# Side-chain substitutions in a minibinder against a DUF7079 domain

The binder covered a largely helical surface of a DUF7079 domain-containing protein from Zooshikellaceae, where leucine, isoleucine and aromatic side chains lay among several lysines. All structures and binding outcomes described here were computed predictions, not experimental measurements.

Target sequence: MKKQQQEYYEIAWYSISELFLDTELKGLELKFIAKQLLQTPFTESELNEILIYDVAPVCYGNLLATTGVWEGFDKEWLFSEIQNNKSKNQKIFRLKCKLIKCFYGSALQSQWTIVLEKLRNLRSDCSIP

Starting sequence of the 94-residue binder: MSKEEKEDFKELLKKLENESDVEIVLILMFDLPKEILEKGANKEFFSPSKKSVLKKMKKFLKEAGKKGKKETIEKNRDEIREIIKEFFEAELKQ

Computed backbone of the complex, before any changes:
């Protein structure tokens, strides 16, 4: 139902946004993010889309700032900005997201790879009866 | 560089040469460096080509603050296009 689908997106949005906080993320923090994503039914391909087109365009500037948010993004602000972006011309907006990725991608890629690896492992364990 | 990243830059180069698409790329590559530089971006993780395009666009961003973005792009169109083309080509060769 639409309410449950929205709740899954909000979990993914907030969990992925933590990659953009002005704080050091190590294995334990990355595993925590993976555990949050485990609550969602999204494929890795869908999670990549969510990172690139939903979360990064709102949050990438925090990685570039001299002093950024370090405790956590405001959830209502984050979700509202993501929804606002969905009302834009999607051809233009998605092109902008690809360009944004050029500038943050090397900073996040290894951490995101680790999150996806941990998620994959957690999903494999859960599917074994 | 991933295969998908290479395809993205090839698509961007094609848009730079397509009269229907070129304006969008010019506007995005004006707006995005502006956002990055306003955040105080001096990031050691940026490749030389990324640092170069940010540095080169800086003068046009200053001009736009005085004259407006639309006029600045129009007056400097060929130079801005060449700067962006060089950036995309350099990213492809990494």
């Amino acid at each position: 139902m639409k309410k449950q689908q929205q709740e899954y997106y909000e979990i993914a949005w907030y969990s992925i946004s933590e990659l953009f906080l002005d704080t050091e993320l190590k294995g334990l923090e990355l595993k925590f993010i993976a555990k949050q994503l485990l609550q969602t039914p999204f494929t890795e391909s869908e999670l990549n889309e969510i990172l690139i087109y939903d979360v990064a365009p709102v949050c990438y500037g925090n990685l570039l700032a001299t002093t950024g948010v370090w405790e956590g993004f405001d959830k209502e602000w984050l979700f509202s900005e993501i929804q606002n972006n969905k009302s834009k011309n999607q051809k233009i907006f998605r092109l902008k997201c690809k360009l944004i990725k050029c500038f943050y991608g090397s900073a996040l890629q290894s951490q995101w790879t680790i999150v996806l690896e941990k998620l994959r492992n957690l999903r494999s364990d859960c599917s074994i009866p | 560089m991933s295969k998908e990243e290479k395809e993205d830059f090839k698509e961007l180069l094609k848009k730079l040469e397509n009269e229907s698409d070129v304006e969008i790329v010019l506007i995005l590559m004006f707006d995005l460096p502006k956002e990055i530089l306003e955040k105080g971006a001096n990031k050691e993780f940026f490749s030389p080509s990324k640092k170069s395009v940010l540095k080169k666009m800086k003068k046009f961003l200053k001009e736009a603050g005085k004259k407006g973005k639309k006029e600045t792009i129009e007056k400097n169109r060929d130079e801005i296009r060449e700067i962006i083309k060089e950036f995309f080509e350099a990213e492809l060769k990494q």

Each variant was made from and compared with the working design, initially the starting sequence. Mutations, always in the binder, were carried forward only when predicted binding improved.

## 1. K43L and G65K

Neither Lys43, in a loop, nor Gly65, in helix 3, touched the target consistently. The mutations seemed to leave predicted affinity intact. Their replacements made no lasting contact either, which probably explained the tolerance.

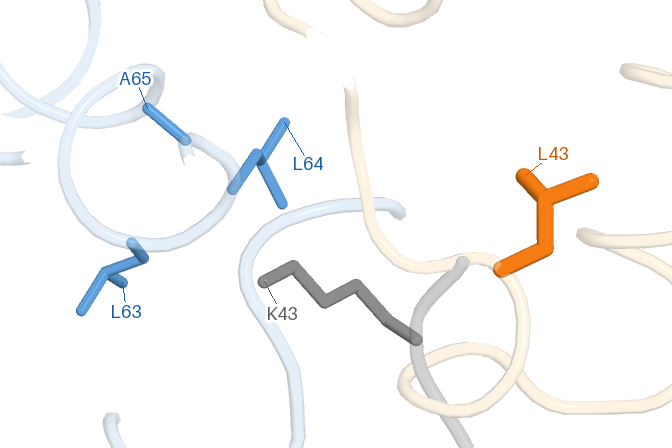
K43L near target Leu63, Leu64 and Ala65, with the old side chain gray, the new one orange and target residues blue. In every panel, a dashed line is a polar contact in that particular model; the text goes by what most predictions agree on, which may be fewer bonds.

## 2. E11I and K50R

Glu11 in helix 1 formed a salt bridge with target Lys98, while Lys50 in helix 3 rested against target Cys102 and Phe103. This variant was predicted to bind far less tightly than the working design. Arg50 kept both contacts and hydrogen-bonded to the Cys102 backbone, but Ile11 only grazed Lys98. The lost charge pair may have contributed.

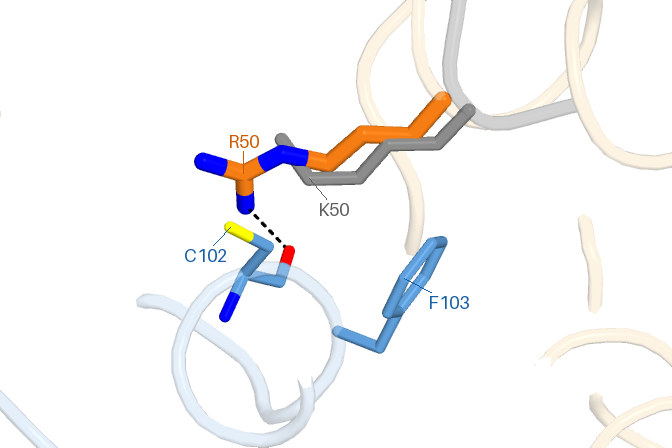
K50R beside target Cys102 and Phe103.

## 3. E35Q and G40Y

Glu35 in helix 2 made a hydrogen bond to target Tyr60 and a salt bridge to Lys96; loop residue Gly40 brushed target Leu64 and Thr66. The sequence containing both mutations bound much more loosely in the model. Both new side chains settled against Leu64, and neutral Gln35 kept neither polar interaction, a plausible cost.

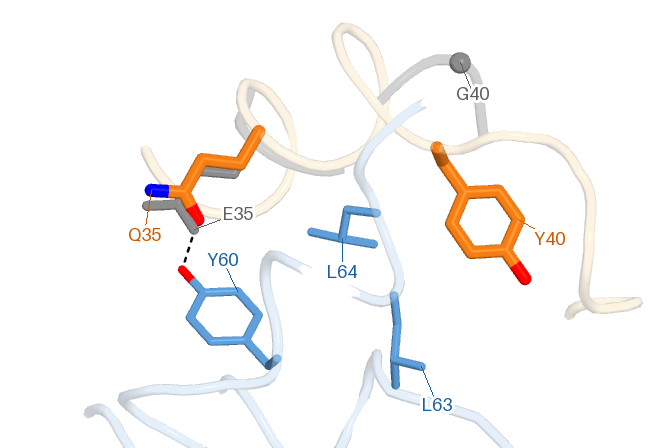
G40Y and E35Q near target Tyr60, Leu63 and Leu64, with the old binder superimposed on the new pose.

## 4. L12V and M29L

Leu12 in helix 1 lay against target Leu95 and Leu99, and Met29 in helix 2 also met Leu99. The mutations appeared to diminish predicted affinity greatly. Leu29 kept its contact, but the shorter Val12 no longer reached Leu95, suggesting poorer coverage of this hydrophobic patch.

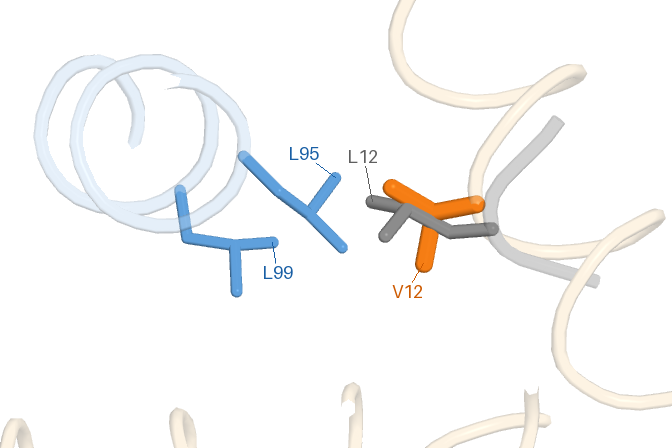
L12V beside target Leu95 and Leu99.

## 5. I24G and K50R

Ile24 in helix 2 touched target Ile92, and Lys50 touched target Cys102 and Phe103. Computed binding was far weaker than for the working design. Arg50 again bonded to the Cys102 backbone, while Gly24 lost contact. Glycine may have destabilized the helix, although arginine, shared with variant 2, could also have been responsible.

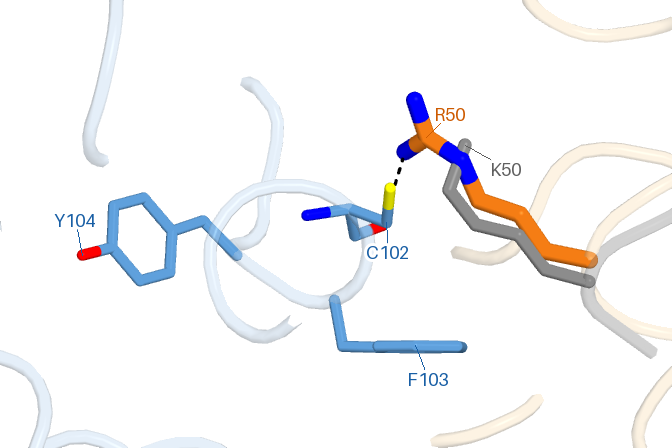
K50R with target Cys102, Phe103 and Tyr104.

## 6. E5D and K69E

Glu5 in helix 1 grazed target Lys101, whereas Lys69 in helix 4 had no stable partner on the target. The mutated sequence was predicted to bind with about the same tightness. Asp5 gained a salt bridge to Lys101, and Glu69 stayed out of contact. The cost of desolvating the charges may have offset their attraction.

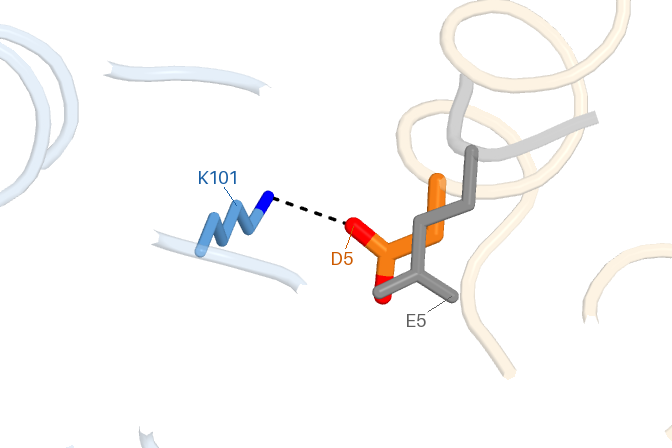
E5D beside target Lys101.

## 7. L32F and L54M

Leu32 in helix 2 sat among target Tyr60, Leu99, Ile100 and Phe103, and Leu54 in helix 3 adjoined Phe103. The pair seemed to reduce modelled affinity sharply. Phe32 lost Leu99, and Met54 only skimmed Phe103. An aromatic ring was perhaps too bulky for this central site.

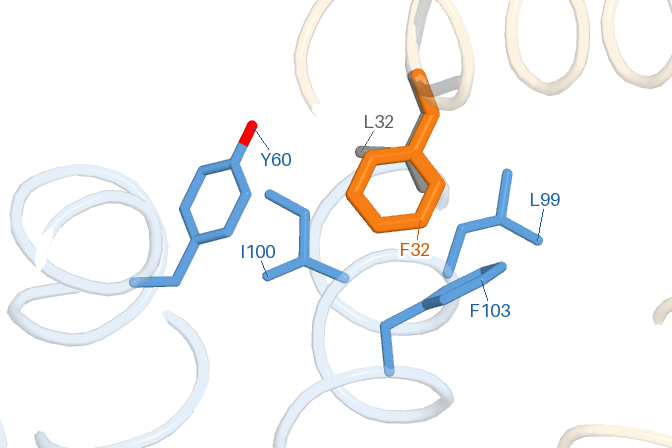
L32F among target Tyr60, Leu99, Ile100 and Phe103.

## 8. E5W and K50Y

Glu5 lightly touched target Lys101, and Lys50 lay across target Cys102 and Phe103. The variant was expected to bind far less tightly than the working design. Trp5 leaned on Lys101 and hydrogen-bonded to target Gln109, while Tyr50 retained only Phe103. Binder Ile24 and Leu54 lost their contacts, suggesting that the rings disturbed the wider fit.

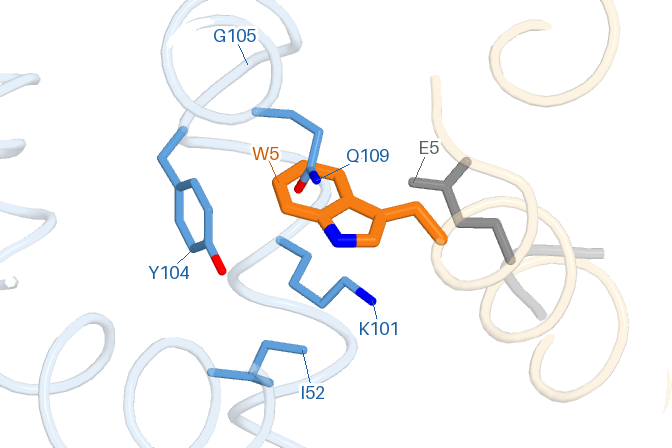
E5W with target Ile52, Lys101, Tyr104, Gly105 and Gln109.

## 9. L12E and F45M

Leu12 covered target Leu95 and Leu99, and loop residue Phe45 met target Leu64 and Ala107. With both mutations, predicted binding was much looser. Glu12 kept Leu95 and paired with target Lys98 but left Leu99, while Met45 scarcely reached Leu64. The new salt bridge apparently could not compensate for lost hydrophobic contact.

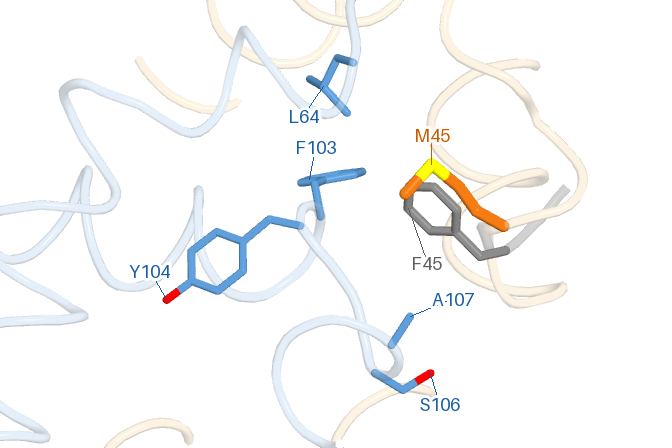
F45M near target Leu64, Phe103, Tyr104, Ser106 and Ala107.

## 10. F9L and L32V

Phe9 in helix 1 touched target Cys102, and Leu32 contacted target Tyr60, Leu99, Ile100 and Phe103. The mutations seemed to enhance predicted affinity, and this variant became the working design. Leu9 retained Cys102, while Val32 exchanged Tyr60 for target Lys96. Binder Ile36 now reached Tyr60, and binder Lys39 gained target Ala65. Smaller hydrophobic side chains may have let helix 2 settle more favorably, though neither mutation was tested alone.

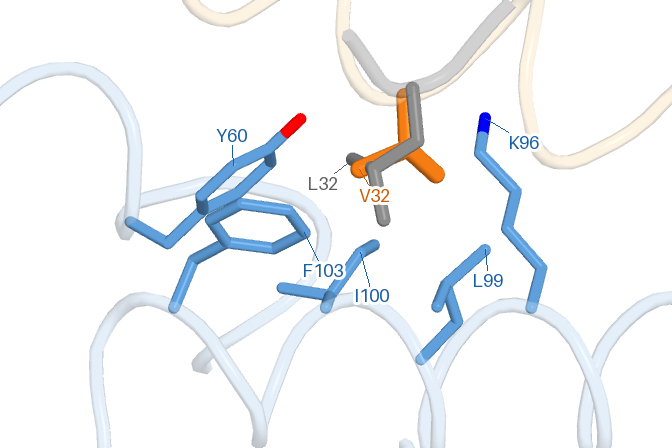
L32V among target Tyr60, Lys96, Leu99, Ile100 and Phe103.

## 11. D8Q and F88L

Asp8 in helix 1 formed a salt bridge with target Lys98, and Phe88 in helix 4 rested on target Leu99. This variant was predicted to bind far less tightly than the new working design. Gln8 merely brushed target Tyr53 and Lys101, and Leu88 grazed target Cys102. Losing either the charge pair or the aromatic contact could have accounted for the decline.

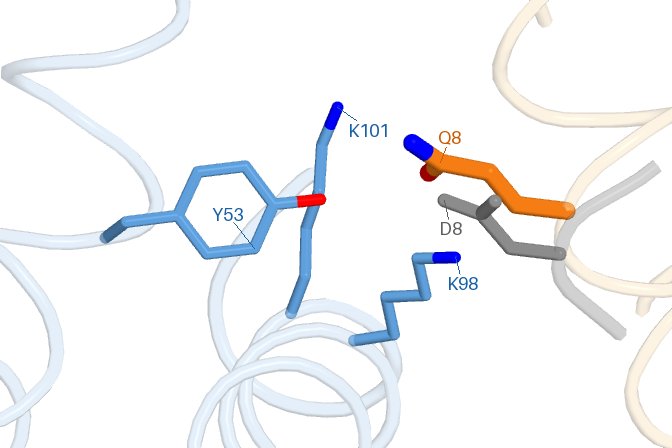
D8Q near target Tyr53, Lys98 and Lys101.

## 12. E4S and E5T

Early in helix 1, Glu4 had no persistent target contact, while Glu5 now lay against target Lys101. The sequence containing both mutations bound more tightly in the model and became the working design. Ser4 hydrogen-bonded to Lys101, and Thr5 lightly touched target Lys101 and Cys102. Short polar side chains may have suited this edge better, but their contributions could not be separated.

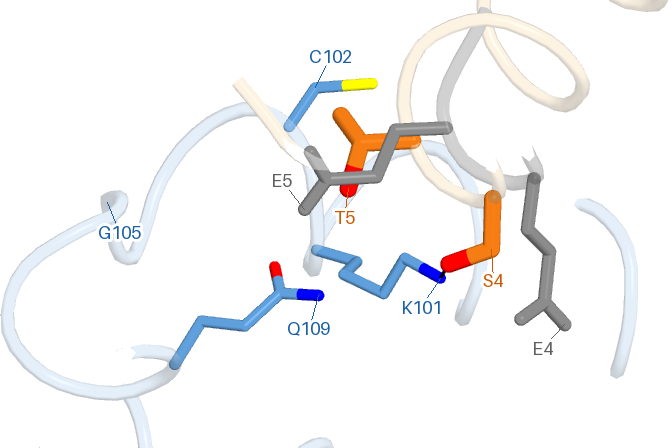
E5T and E4S with target Lys101, Cys102, Gly105 and Gln109.

## 13. K39I and V53F

Lys39 in helix 2 lay along target Gly61 and Ala65, and Val53 in helix 3 touched target Phe103. The mutations appeared to diminish computed affinity. Both replacements kept these contacts, but binder Leu54 lost Phe103, possibly crowded out by the neighboring ring.

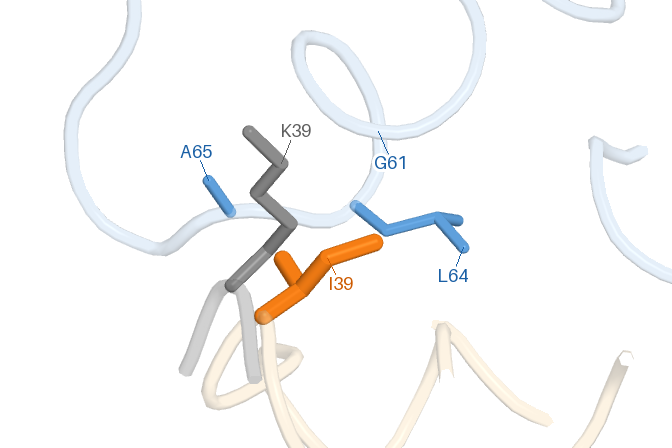
K39I beside target Gly61, Leu64 and Ala65.

## 14. I24L and D31S

In helix 2, Ile24 now only skimmed target Leu95, and Asp31 made no regular contact. The variant was predicted to bind less tightly than the working design. Leu24 engaged target Ile92 and Leu95, and Ser31 grazed target Lys96. However, binder Val32 and Ile36 lost target Leu99 and Tyr60, respectively, suggesting that gains at one end of the helix cost contacts further along.

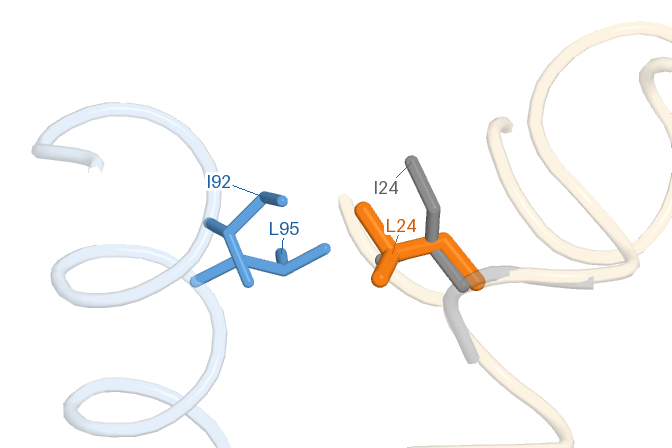
I24L beside target Ile92 and Leu95.

## 15. L12M and E35D

Leu12 contacted target Leu95 and Leu99, while Glu35 linked target Tyr60 and Lys96. The resulting sequence was computed to bind more loosely. Met12 kept both leucines and added target Lys98. Asp35 preserved the hydrogen bond to Tyr60 but lost the salt bridge, probably because it was one methylene shorter.

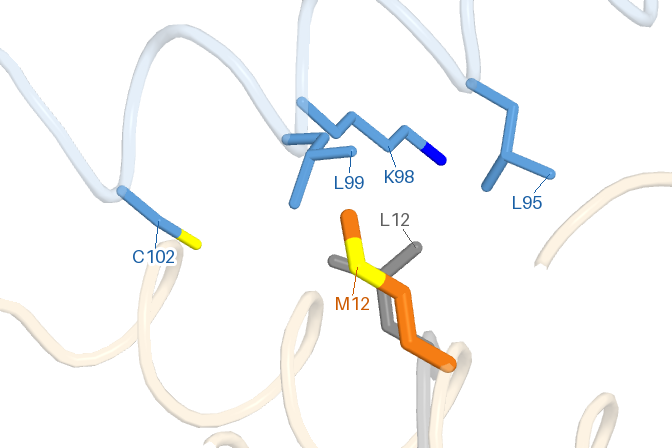
L12M with target Leu95, Lys98, Leu99 and Cys102.

## 16. K50A and F87M

Lys50 and, from helix 4, Phe87 both bordered target Phe103. The mutations seemed to lower predicted affinity greatly. Both replacements still met Phe103, and Met87 added target Cys102. Binder Ser4, Leu9 and Leu12 lost target Lys101, Cys102 and Leu95, respectively, so a shift of helix 1 may have contributed.

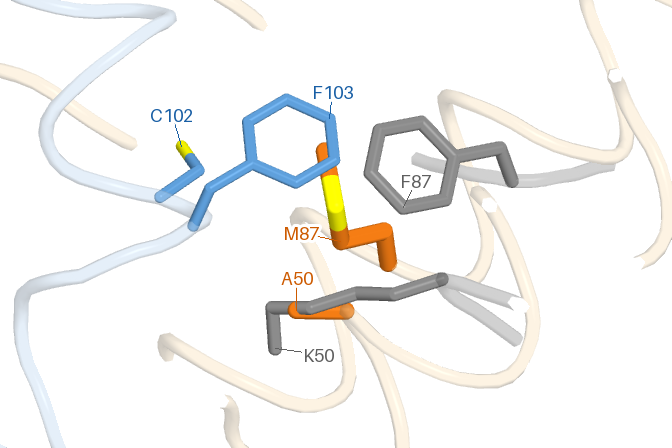
K50A and F87M beside target Cys102 and Phe103.

## 17. L9R and E35K

Leu9 touched target Cys102, and Glu35 held target Tyr60 and Lys96. Modelled binding was far weaker than for the working design. Arg9 kept Cys102 and hydrogen-bonded to its backbone, whereas Lys35 rested on Tyr60 without either polar interaction. Added positive charge was probably unfavorable against this lysine-rich surface.

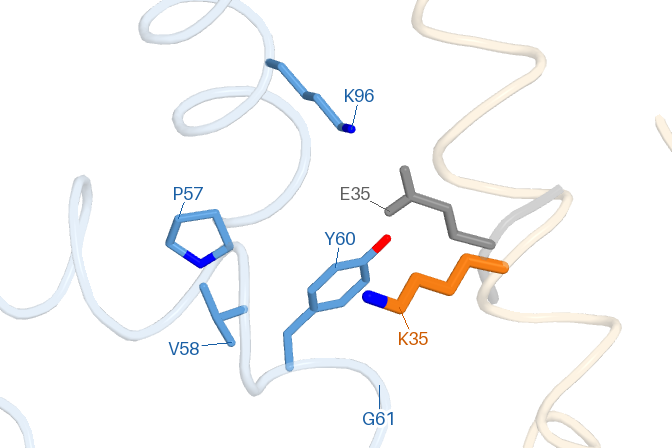
E35K near target Pro57, Val58, Tyr60, Gly61 and Lys96.

## 18. E35D and V53F

Glu35 bonded to target Tyr60 and Lys96, and Val53 adjoined target Phe103. The sequence containing this pair was predicted to bind much more loosely. Asp35 kept only Tyr60, and Phe53 met Phe103 while binder Leu54 lost it. These losses, seen separately in variants 15 and 13, may have compounded each other.

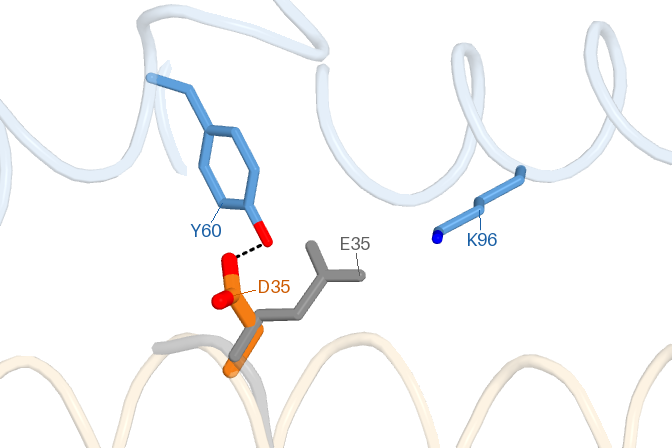
E35D beside target Tyr60 and Lys96.

## 19. D8E and F87W

Asp8 lay against target Lys98 and now formed its salt bridge with target Lys101; Phe87 touched target Phe103. The mutations appeared to diminish predicted affinity severely. Glu8 kept the bridge but lost Lys98, while Trp87 added target Cys102. Binder Leu12 and Val32 lost target Leu95 and Leu99, respectively, suggesting that the larger side chains disturbed the central packing.

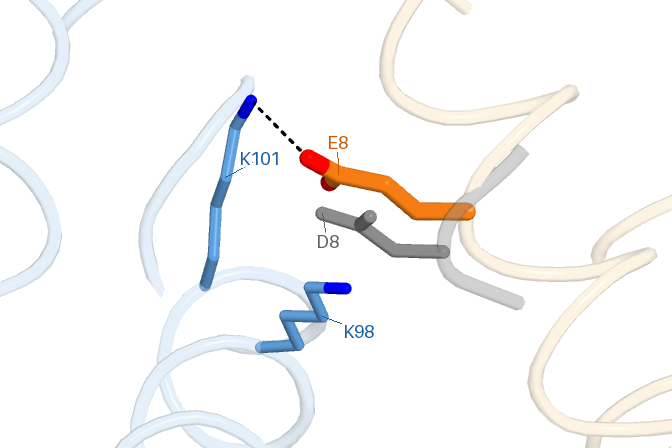
D8E beside target Lys98 and Lys101.

## The final design and the target's preferences

The best design was variant 12, which carried E4S, E5T, F9L and L32V. It was predicted to bind far better than the starting design, and its interface was modelled with confidence.

Final sequence: MSKSTKEDLKELLKKLENESDVEIVLILMFDVPKEILEKGANKEFFSPSKKSVLKKMKKFLKEAGKKGKKETIEKNRDEIREIIKEFFEAELKQ

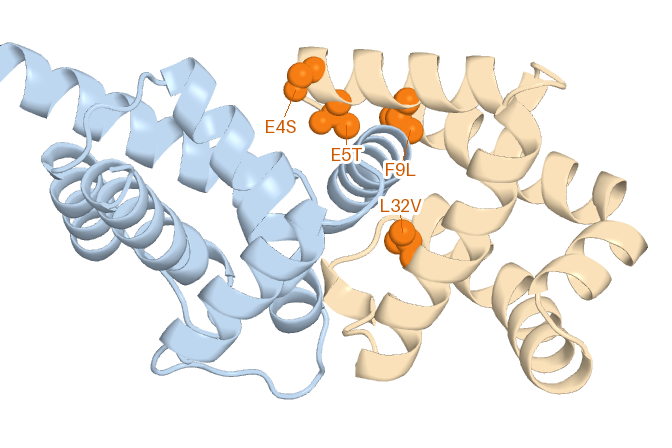
The final complex, with the target pale blue, the binder pale orange and side chains differing from the start as orange spheres.

The predictions favored closely fitted hydrophobic side chains over target Leu95, Leu99, Ile100, Cys102 and Phe103. Binder Leu9, Leu12 and Val32 supplied moderate aliphatic bulk, supported by Leu28, Met29, Lys50, Val53, Leu54, Phe87 and Phe88, while binder Ile36 and Phe46 covered target Leu64. Around this center, the preferred binder residues were acids at 8 and 11 facing target lysines, small polar side chains at 4 and 5, and a glutamate at 35, long enough to reach both target Tyr60 and Lys96.

Because mutations came in pairs, individual preferences remained inferences. The predictions nevertheless argued against aromatic rings at binder positions 32 and 53, against replacing Leu12, Lys50 or Phe87 with the residues tried, and against shortening, neutralizing or reversing the acid at 35. An added contact was seldom favored when it came at the expense of established packing or salt bridges.